A helical surface crowded with glutamate and aspartate is an awkward place to bind. Carboxylates are comfortable in water, and a binder that covers them must repay the lost hydration while making use of whatever nonpolar surface lies between them. That was the problem posed by this site on a four-helix bundle copper-binding protein.

Target sequence: MALTQIDHVSEDEEMQECIDSCLECAQACEWCADECADEGEEMAECLRLCRDVADLVSLHARFMARNSGYSSDVAAITADACEECADECEQHDAEHCQVCADVLRDCAETCRNMASA

The binder was a nanobody, with this starting sequence: EVQLVESGGGVVQPGGSLRLSCAASGSSASPRLMYWYRQAAGIERELIATILFGGRAKYVDSVKGRFTISRDNSENTMYLQMNSLRAEDTGLYYCAALRILRFRGVFYWGQGTLVTVSS

Predicted complex (target, then binder):
Amino acid sequence: MALTQIDHVSEDEEMQECIDSCLECAQACEWCADECADEGEEMAECLRLCRDVADLVSLHARFMARNSGYSSDVAAITADACEECADECEQHDAEHCQVCADVLRDCAETCRNMASA
Amino acid sequence: EVQLVESGGGVVQPGGSLRLSCAASGSSASPRLMYWYRQAAGIERELIATILFGGRAKYVDSVKGRFTISRDNSENTMYLQMNSLRAEDTGLYYCAALRILRFRGVFYWGQGTLVTVSS
Repeated sequence: MALTQIDHVSEDEEMQECIDSCLECAQACEWCADECADEGEEMAECLRLCRDVADLVSLHARFMARNSGYSSDVAAITADACEECADECEQHDAEHCQVCADVLRDCAETCRNMASA
Repeated sequence: EVQLVESGGGVVQPGGSLRLSCAASGSSASPRLMYWYRQAAGIERELIATILFGGRAKYVDSVKGRFTISRDNSENTMYLQMNSLRAEDTGLYYCAALRILRFRGVFYWGQGTLVTVSS
């Protein structure tokens, strides 16, 4: 990795924070969705939203990394999706849902910050 | 690895206040999600408060309005301000941090700090 790339990431610490939280969120959402798949119809909405969010946060991280002109628009959509998914996950007592909701709330905050940038 | 060290526990009379601290250290970045749990004798640990990296907090009903969780990310330290303490708040208070490792939530725990509320 070139030092100039490292310097650019350091100068935009908020973007790096969002990238890191998005990648962590993708992992948490995939975990949650996998657990929900075995838990029947009451978890179906949680499963669907987690899979959608995992895709959105992954895409957003990639757009940020390559400085896409669409990055801020995707950040806004992703933040909204994270909050909606967190709302759904919080309705369930399962540990994976509660943990995922906390991760989603954190990721929504970093994505919202990038939407405003 | 995240290492967590709690401090600030002690003995206090009902209605009193204490402030707990949790210093996070280790080889990785600061934990984004942090928690306070407590454990009374003979009872399982219970979550009492959660704080996100940006400072958004959640509380269980039994402490809402009396306890305040906060964090100083520049010092990698989380706090729990406990006001209007009651006898039932007596217990061992644990700091916890969440990491997502290998697609699983993994909690890291401190050793705990004792809070005793008695007259």

All structures and binding effects described here were predicted by a model, and none was measured. Residues are numbered sequentially along each chain, without an antibody numbering scheme. Each round mutated the best design so far, the incumbent, and was judged against it.

## Round 1: G105P

Gly105, in the binder's CDR3 loop, only grazed target Trp31. With proline there, computed binding went up sharply, and the variant became the incumbent.

Pro105 rested against the tryptophan, while binder Arg99 gained a salt bridge to target Glu24 and binder Phe103 a backbone hydrogen bond to target Gln27. Proline probably both supplied nonpolar surface and steadied the loop.

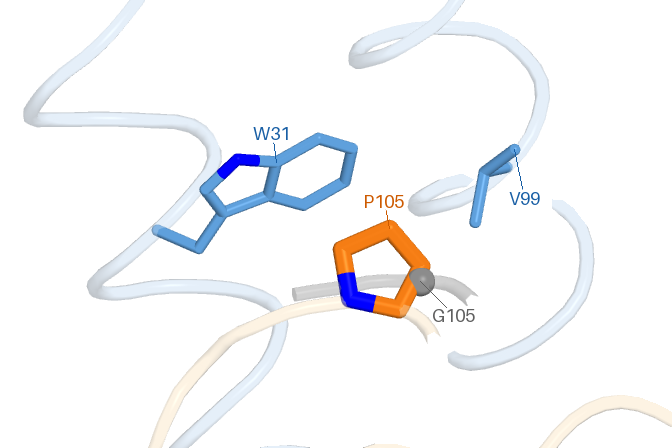
G105P beside target Trp31 and Val99, with the old side chain in gray, the new one in orange and target residues in blue. In every panel, a dashed line is a polar contact in that particular model; the text goes by what most predictions agree on, which may be fewer bonds.

## Round 2: F103Y

Phe103 in CDR3 lay against target Gln27 and Glu30. Tyrosine left predicted binding about level, so the incumbent stayed. The same contacts and backbone hydrogen bond remained, suggesting that the hydroxyl added little.

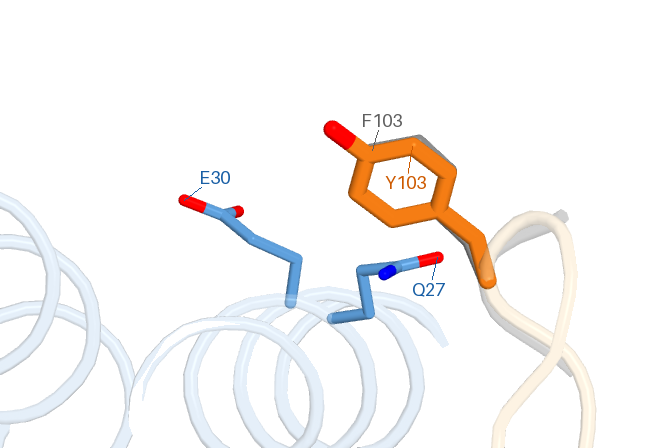
F103Y with target Gln27 and Glu30.

## Round 3: Y35A+L101F

Tyr35 in CDR1 hydrogen-bonded to target Asp102, and Leu101 in CDR3 brushed target Gln27. The pair was predicted to destabilize the complex greatly and was dropped.

Ala35 made no lasting contact, and Phe101 remained peripheral. The lost hydrogen bond was a plausible cause, though the two mutations were not separated.

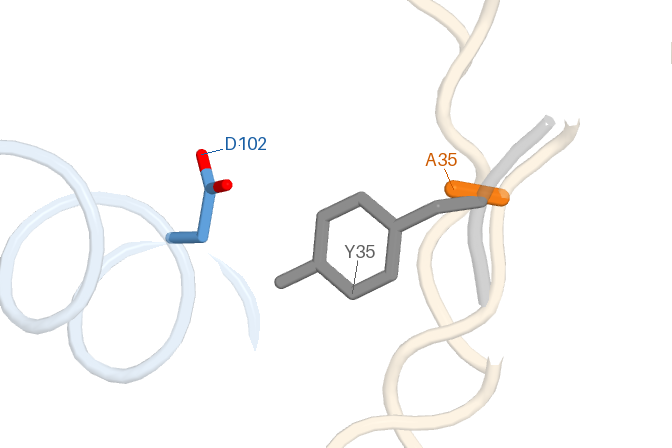
Y35A with target Asp102.

## Round 4: Y35F+F53L

Binder Tyr35 bonded to target Asp102 through its hydroxyl, while Phe53 in CDR2 leaned on target Glu17. This variant was expected to be a much weaker binder and was discarded.

Phe35 could not make the hydrogen bond, and Leu53 only skimmed target Glu17 and Asp106. Both variants lacking the hydroxyl had fared badly, hinting that it mattered, but each carried a second mutation.

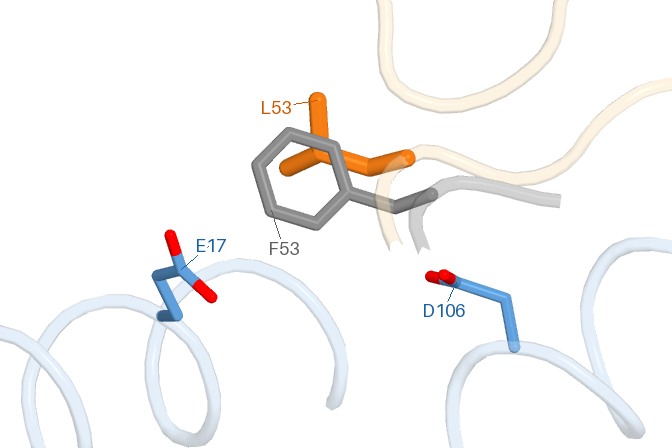
F53L with target Glu17 and Asp106.

## Round 5: R102D

Arg102 in CDR3 made only marginal contact with target Gln27. Aspartate was predicted to stabilize the complex and joined Pro105 in the incumbent.

The binder's new Asp102 made a backbone hydrogen bond to Gln27, and its Ile100 gained one to target Glu24. Adding negative charge against an acidic target might seem unpromising, but the gain may have come from how the loop sat.

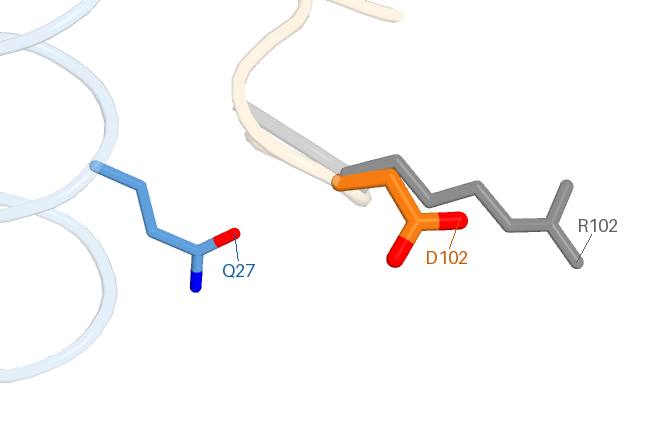
R102D with target Gln27.

## Round 6: R56S

Arg56 in CDR2 formed a salt bridge with target Glu83 but also lay near the like-charged target Arg105. Computed binding hardly moved, and serine was not adopted.

Ser56 hydrogen-bonded to target Glu109. That bond and the relief of repulsion may have roughly offset the lost salt bridge.

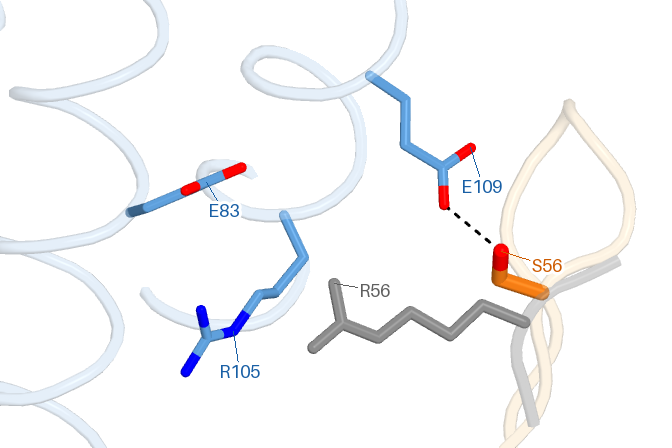
R56S with target Glu83, Arg105 and Glu109.

## Round 7: D102L

Binder Asp102 held a backbone hydrogen bond to target Gln27. By the model, leucine made the design far less likely to bind, so aspartate stayed.

Leu102 scarcely reached Gln27, and the salt bridge from binder Arg56 to target Glu83 also disappeared. Like arginine, leucine seemed not to support the backbone arrangement that aspartate allowed.

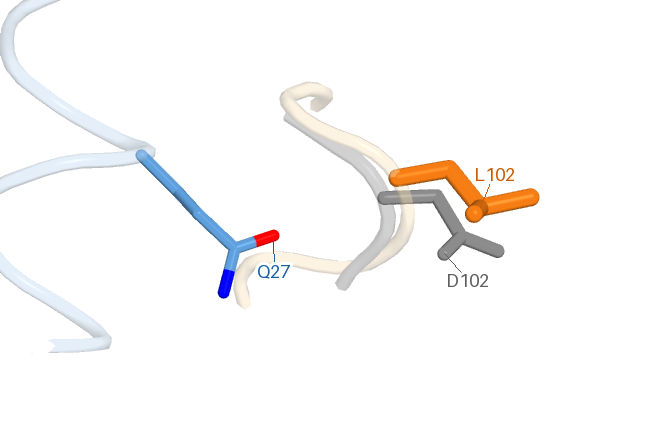
D102L with target Gln27.

## Round 8: A29I+L101I

Ala29 in CDR1 had no persistent target contact, and binder Leu101 sat at the fringe of target Gln27. Predicted binding was essentially unchanged, and the incumbent stood. Ile29 merely grazed target Asp20 and Ile101 did the same at Gln27, so neither appeared to add useful surface.

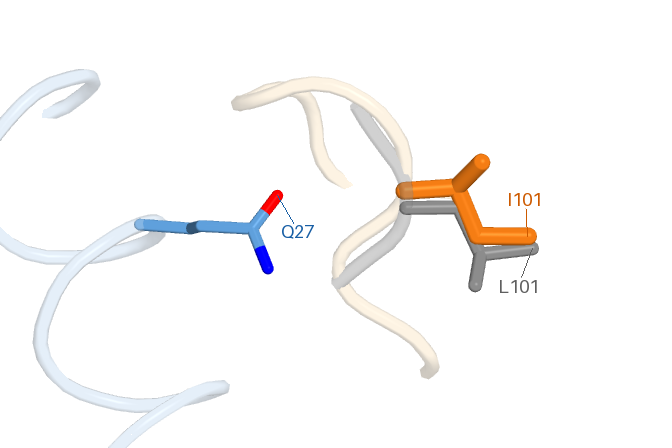
L101I with target Gln27.

## Round 9: I100N

Ile100 in CDR3 nestled against target Gln27, Ala28 and Val103. Computed binding fell steeply with asparagine, which was rejected.

Asn100 touched and hydrogen-bonded to Gln27 but gave up Ala28, Val103 and the backbone bond to target Glu24. A polar amide was probably poor cover for this nonpolar patch.

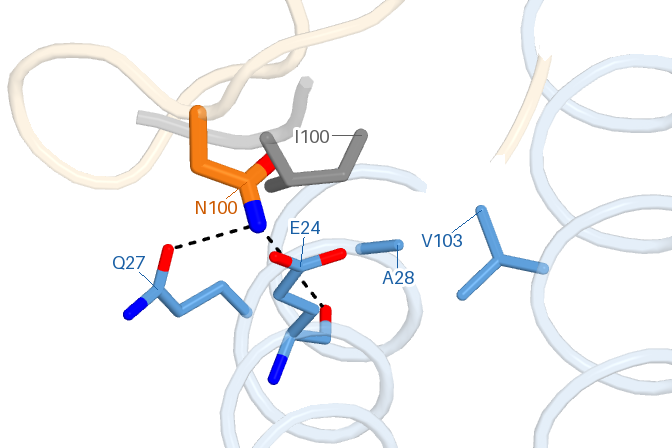
I100N with target Glu24, Gln27, Ala28 and Val103.

## Round 10: F103P

Binder Phe103 contacted target Gln27 and Glu30, with a backbone hydrogen bond to the former. Proline was predicted to destabilize the complex severely and was not kept.

Pro103 lost touch with the target, and binder Arg99 and Ile100 lost their bonds to target Glu24. Proline lacks an amide hydrogen and restricts the backbone, which likely disrupted the loop here despite suiting position 105.

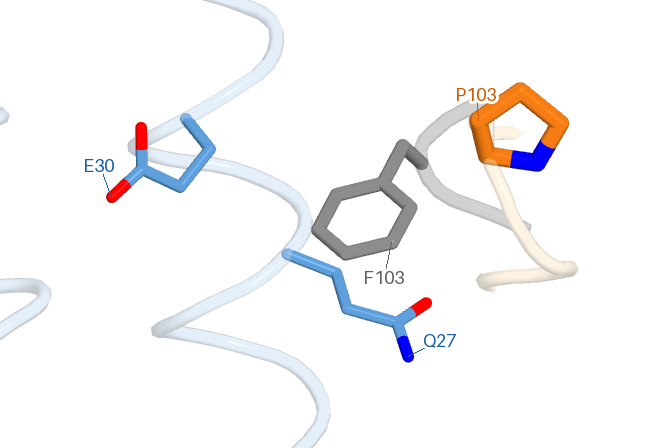
F103P with target Gln27 and Glu30.

## Round 11: F103V+R104Q

Binder Phe103 covered target Gln27 and Glu30, and its neighbor Arg104 lay on target Trp31. The double mutant was expected to bind much more weakly and was set aside.

Val103 touched all three target residues but lacked the backbone hydrogen bond, and Gln104 hardly met Trp31. The loop's bonds to target Glu24 were lost again. Either mutation could have been responsible.

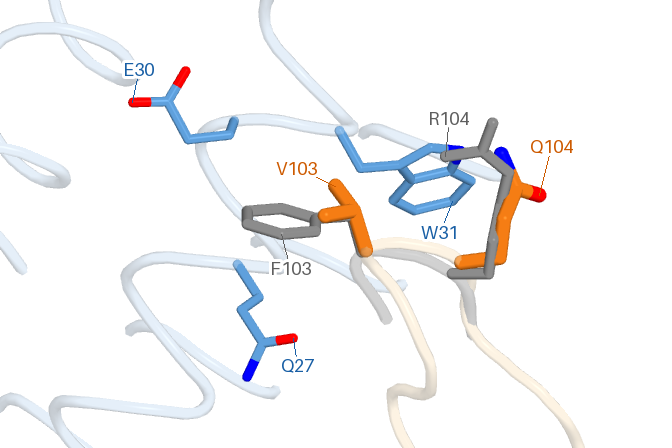
F103V+R104Q with target Gln27, Glu30 and Trp31.

## Round 12: R32L

Arg32 in CDR1 lay against target Asp106 and formed a salt bridge with it. Leucine brought a large drop in computed binding, so arginine remained. Leu32 found no stable contact, consistent with a short, uncharged side chain having little to offer these carboxylates.

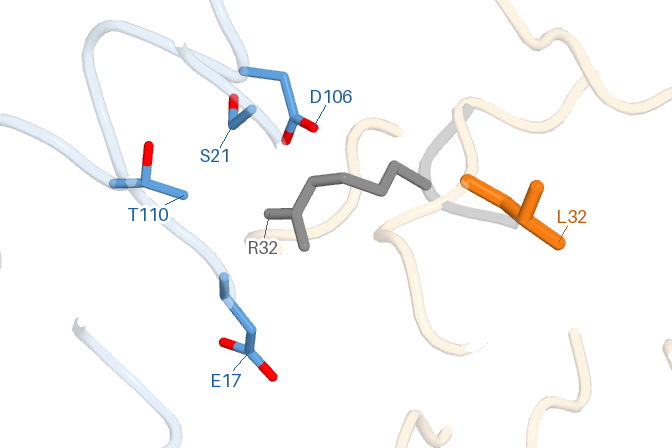
R32L with target Glu17, Ser21, Asp106 and Thr110.

## Round 13: L33V+R56S

Leu33 in CDR1 touched target Asp102, Val103 and Asp106, while binder Arg56 paired with target Glu83 near target Arg105. The variant was expected to be a stronger binder and became the incumbent.

Val33 kept contact with both aspartates, and Ser56 hydrogen-bonded to target Glu109. Binder Arg32, Tyr35 and Leu52 gained contact with target Ser21, Asp102 and Asp106, respectively. Since R56S alone had been neutral, L33V appeared to matter, by itself or in combination, perhaps by letting its neighbors settle closer.

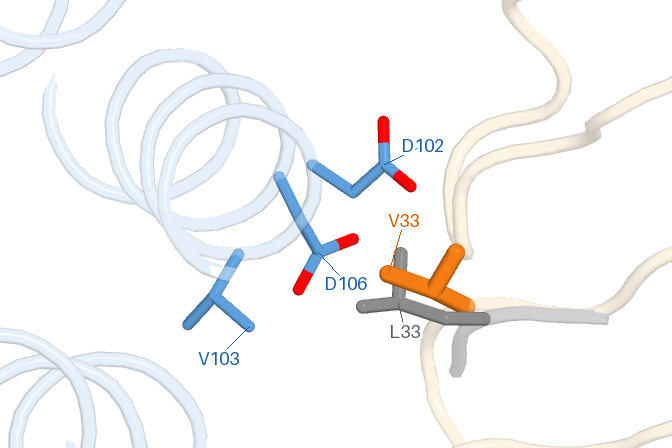
L33V with target Asp102, Val103 and Asp106.

## Round 14: L101I+F103Y

Binder Leu101 brushed target Gln27, and binder Phe103 rested on that residue and target Glu30. The model found the variant about as likely to bind as the incumbent, which stayed. Both conservative replacements reproduced the old contacts.

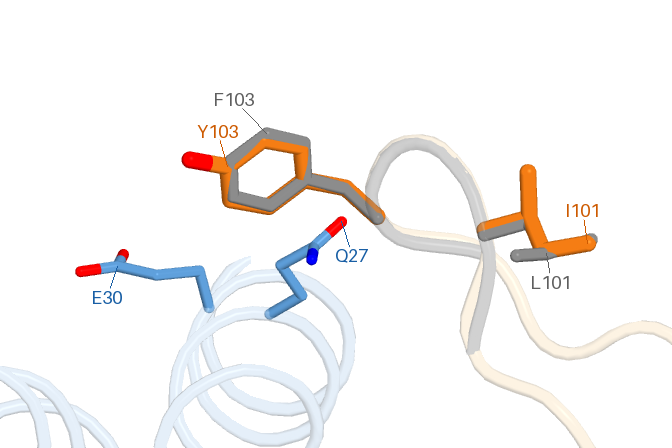
L101I+F103Y with target Gln27 and Glu30.

## Round 15: L101G

Binder Leu101 still had only glancing contact with target Gln27. With glycine, computed binding went down sharply, and the mutation was dropped.

Gly101 remained peripheral, but the neighboring binder Asp102 lost its backbone hydrogen bond, and binder Val33 and Tyr35 lost some packing. Glycine may have made the loop too flexible, so a residue with little contact could still have mattered.

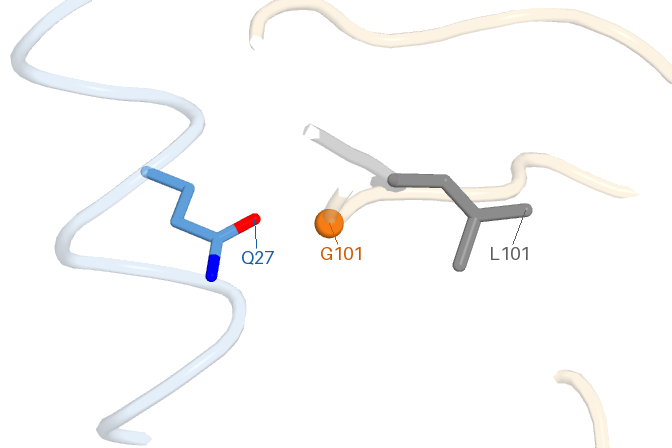
L101G with target Gln27.

## Round 16: R32Y

In this incumbent, binder Arg32 formed salt bridges with target Glu17 and Asp106 and touched target Ser21. Tyrosine was predicted to destabilize the complex and was not retained.

Tyr32 hydrogen-bonded to the backbone of Glu17 and spread over target Glu17, Asp20, Ser21 and Asp106. Broader contact apparently did not replace charge pairing.

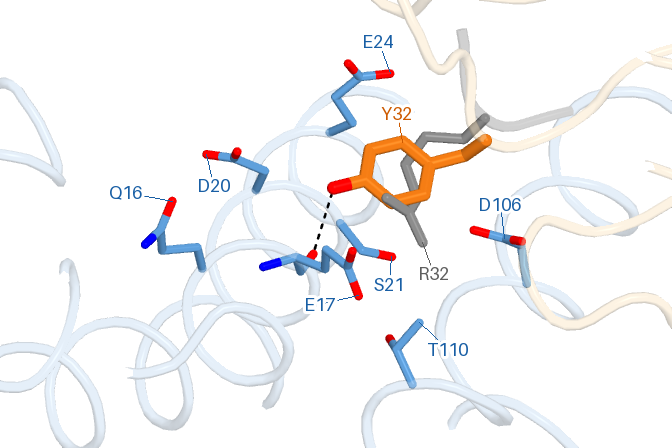
R32Y with nearby target residues, including Glu17, Asp20, Ser21 and Asp106.

## Round 17: I100Y+F103Y

Binder Ile100 met target Glu24, Gln27, Ala28 and Val103, and binder Phe103 met target Gln27 and Glu30. The model rated the double mutant less likely to bind, and the incumbent held.

Both tyrosines kept those contacts, but binder Leu98 left target Val99 and binder Asp102 lost its backbone bond. F103Y had been neutral before, so the bulk of Tyr100 was the likelier cause.

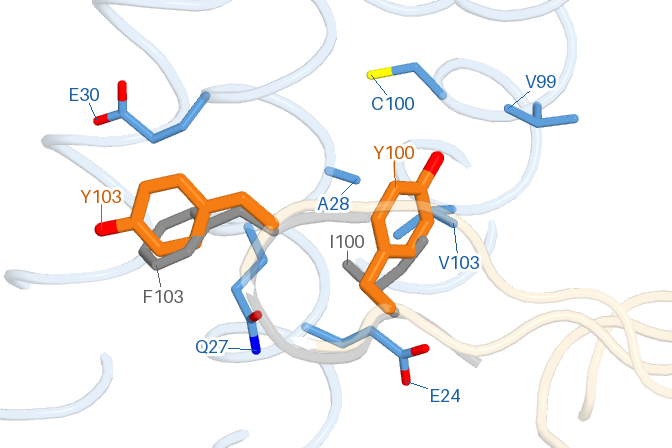
I100Y+F103Y with nearby target residues, including Glu24, Gln27, Ala28, Glu30 and Val103.

## Round 18: R32H+F103S

Binder Arg32 bridged target Glu17 and Asp106, while binder Phe103 lay across target Gln27 and Glu30. Computed binding declined, and neither mutation was carried forward.

His32 replaced the salt bridges with hydrogen bonds. Ser103 preserved the backbone bond but lost the ring's packing. Both changes could have contributed.

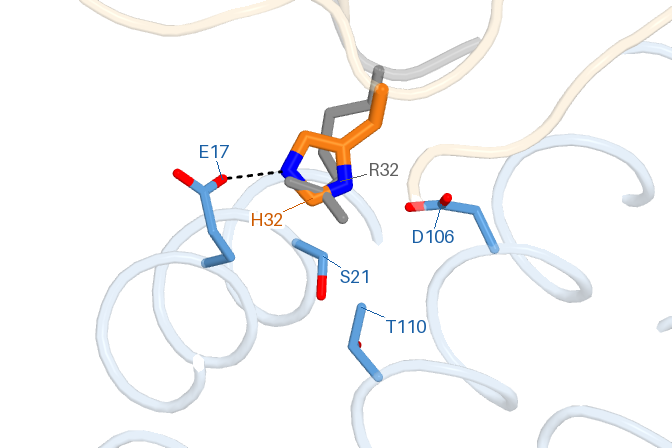
R32H with target Glu17, Ser21, Asp106 and Thr110.

## Round 19: D102N+F107K

Binder Asp102 made its backbone bond to target Gln27, and Phe107 in CDR3 covered target Val99. The result was expected to be a far weaker binder and was rejected.

Asn102 kept the bond, but Lys107 made no lasting contact. The binder shifted, with its Arg32 turning toward target Glu24 and Asp102. Losing nonpolar cover on Val99 was a plausible trigger, though neither mutation was tested alone.

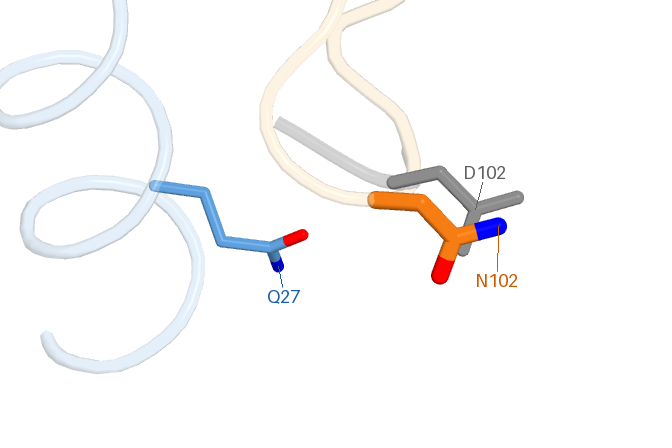
D102N with target Gln27.

## What the predictions favor

The best design overall came from round 13 and carried L33V+R56S+R102D+G105P. It was expected to be a much stronger binder than the start.

Final sequence: EVQLVESGGGVVQPGGSLRLSCAASGSSASPRVMYWYRQAAGIERELIATILFGGSAKYVDSVKGRFTISRDNSENTMYLQMNSLRAEDTGLYYCAALRILDFRPVFYWGQGTLVTVSS

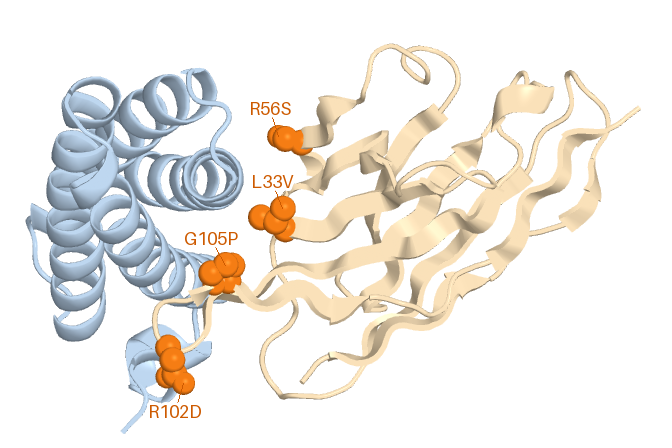
The final complex, with the target in pale blue, the binder in pale orange and side chains that differ from the start as orange spheres.

The predictions favored specific partners for the target's carboxylates. Arginine at binder position 32, between target Glu17 and Asp106, had the clearest support. Binder Tyr35 and Lys58 engaged target Asp102, and binder Arg99 paired with target Glu24, although none of these was mutated alone. Valine at binder position 33 was favored together with serine at 56.

On the nonpolar patches, the model preferred a medium-sized hydrophobic residue at binder position 100, over target Ala28 and Val103, and proline at 105, against target Trp31. Binder Leu98 and Phe107 covered target Val99. Near target Gln27, the loop did best with aspartate at 102, leucine or isoleucine at 101, and phenylalanine or tyrosine at 103.

The predictions argued against removing the binder's charge at 32, placing asparagine or probably a bulky ring at 100, and introducing glycine at 101, leucine at 102 or proline at 103. Paired mutations also cautioned against losing the hydroxyl at 35 or the ring at 107. Overall, they favored well-placed charges and a CDR3 able to hold its backbone against the helix over simply adding positive charge.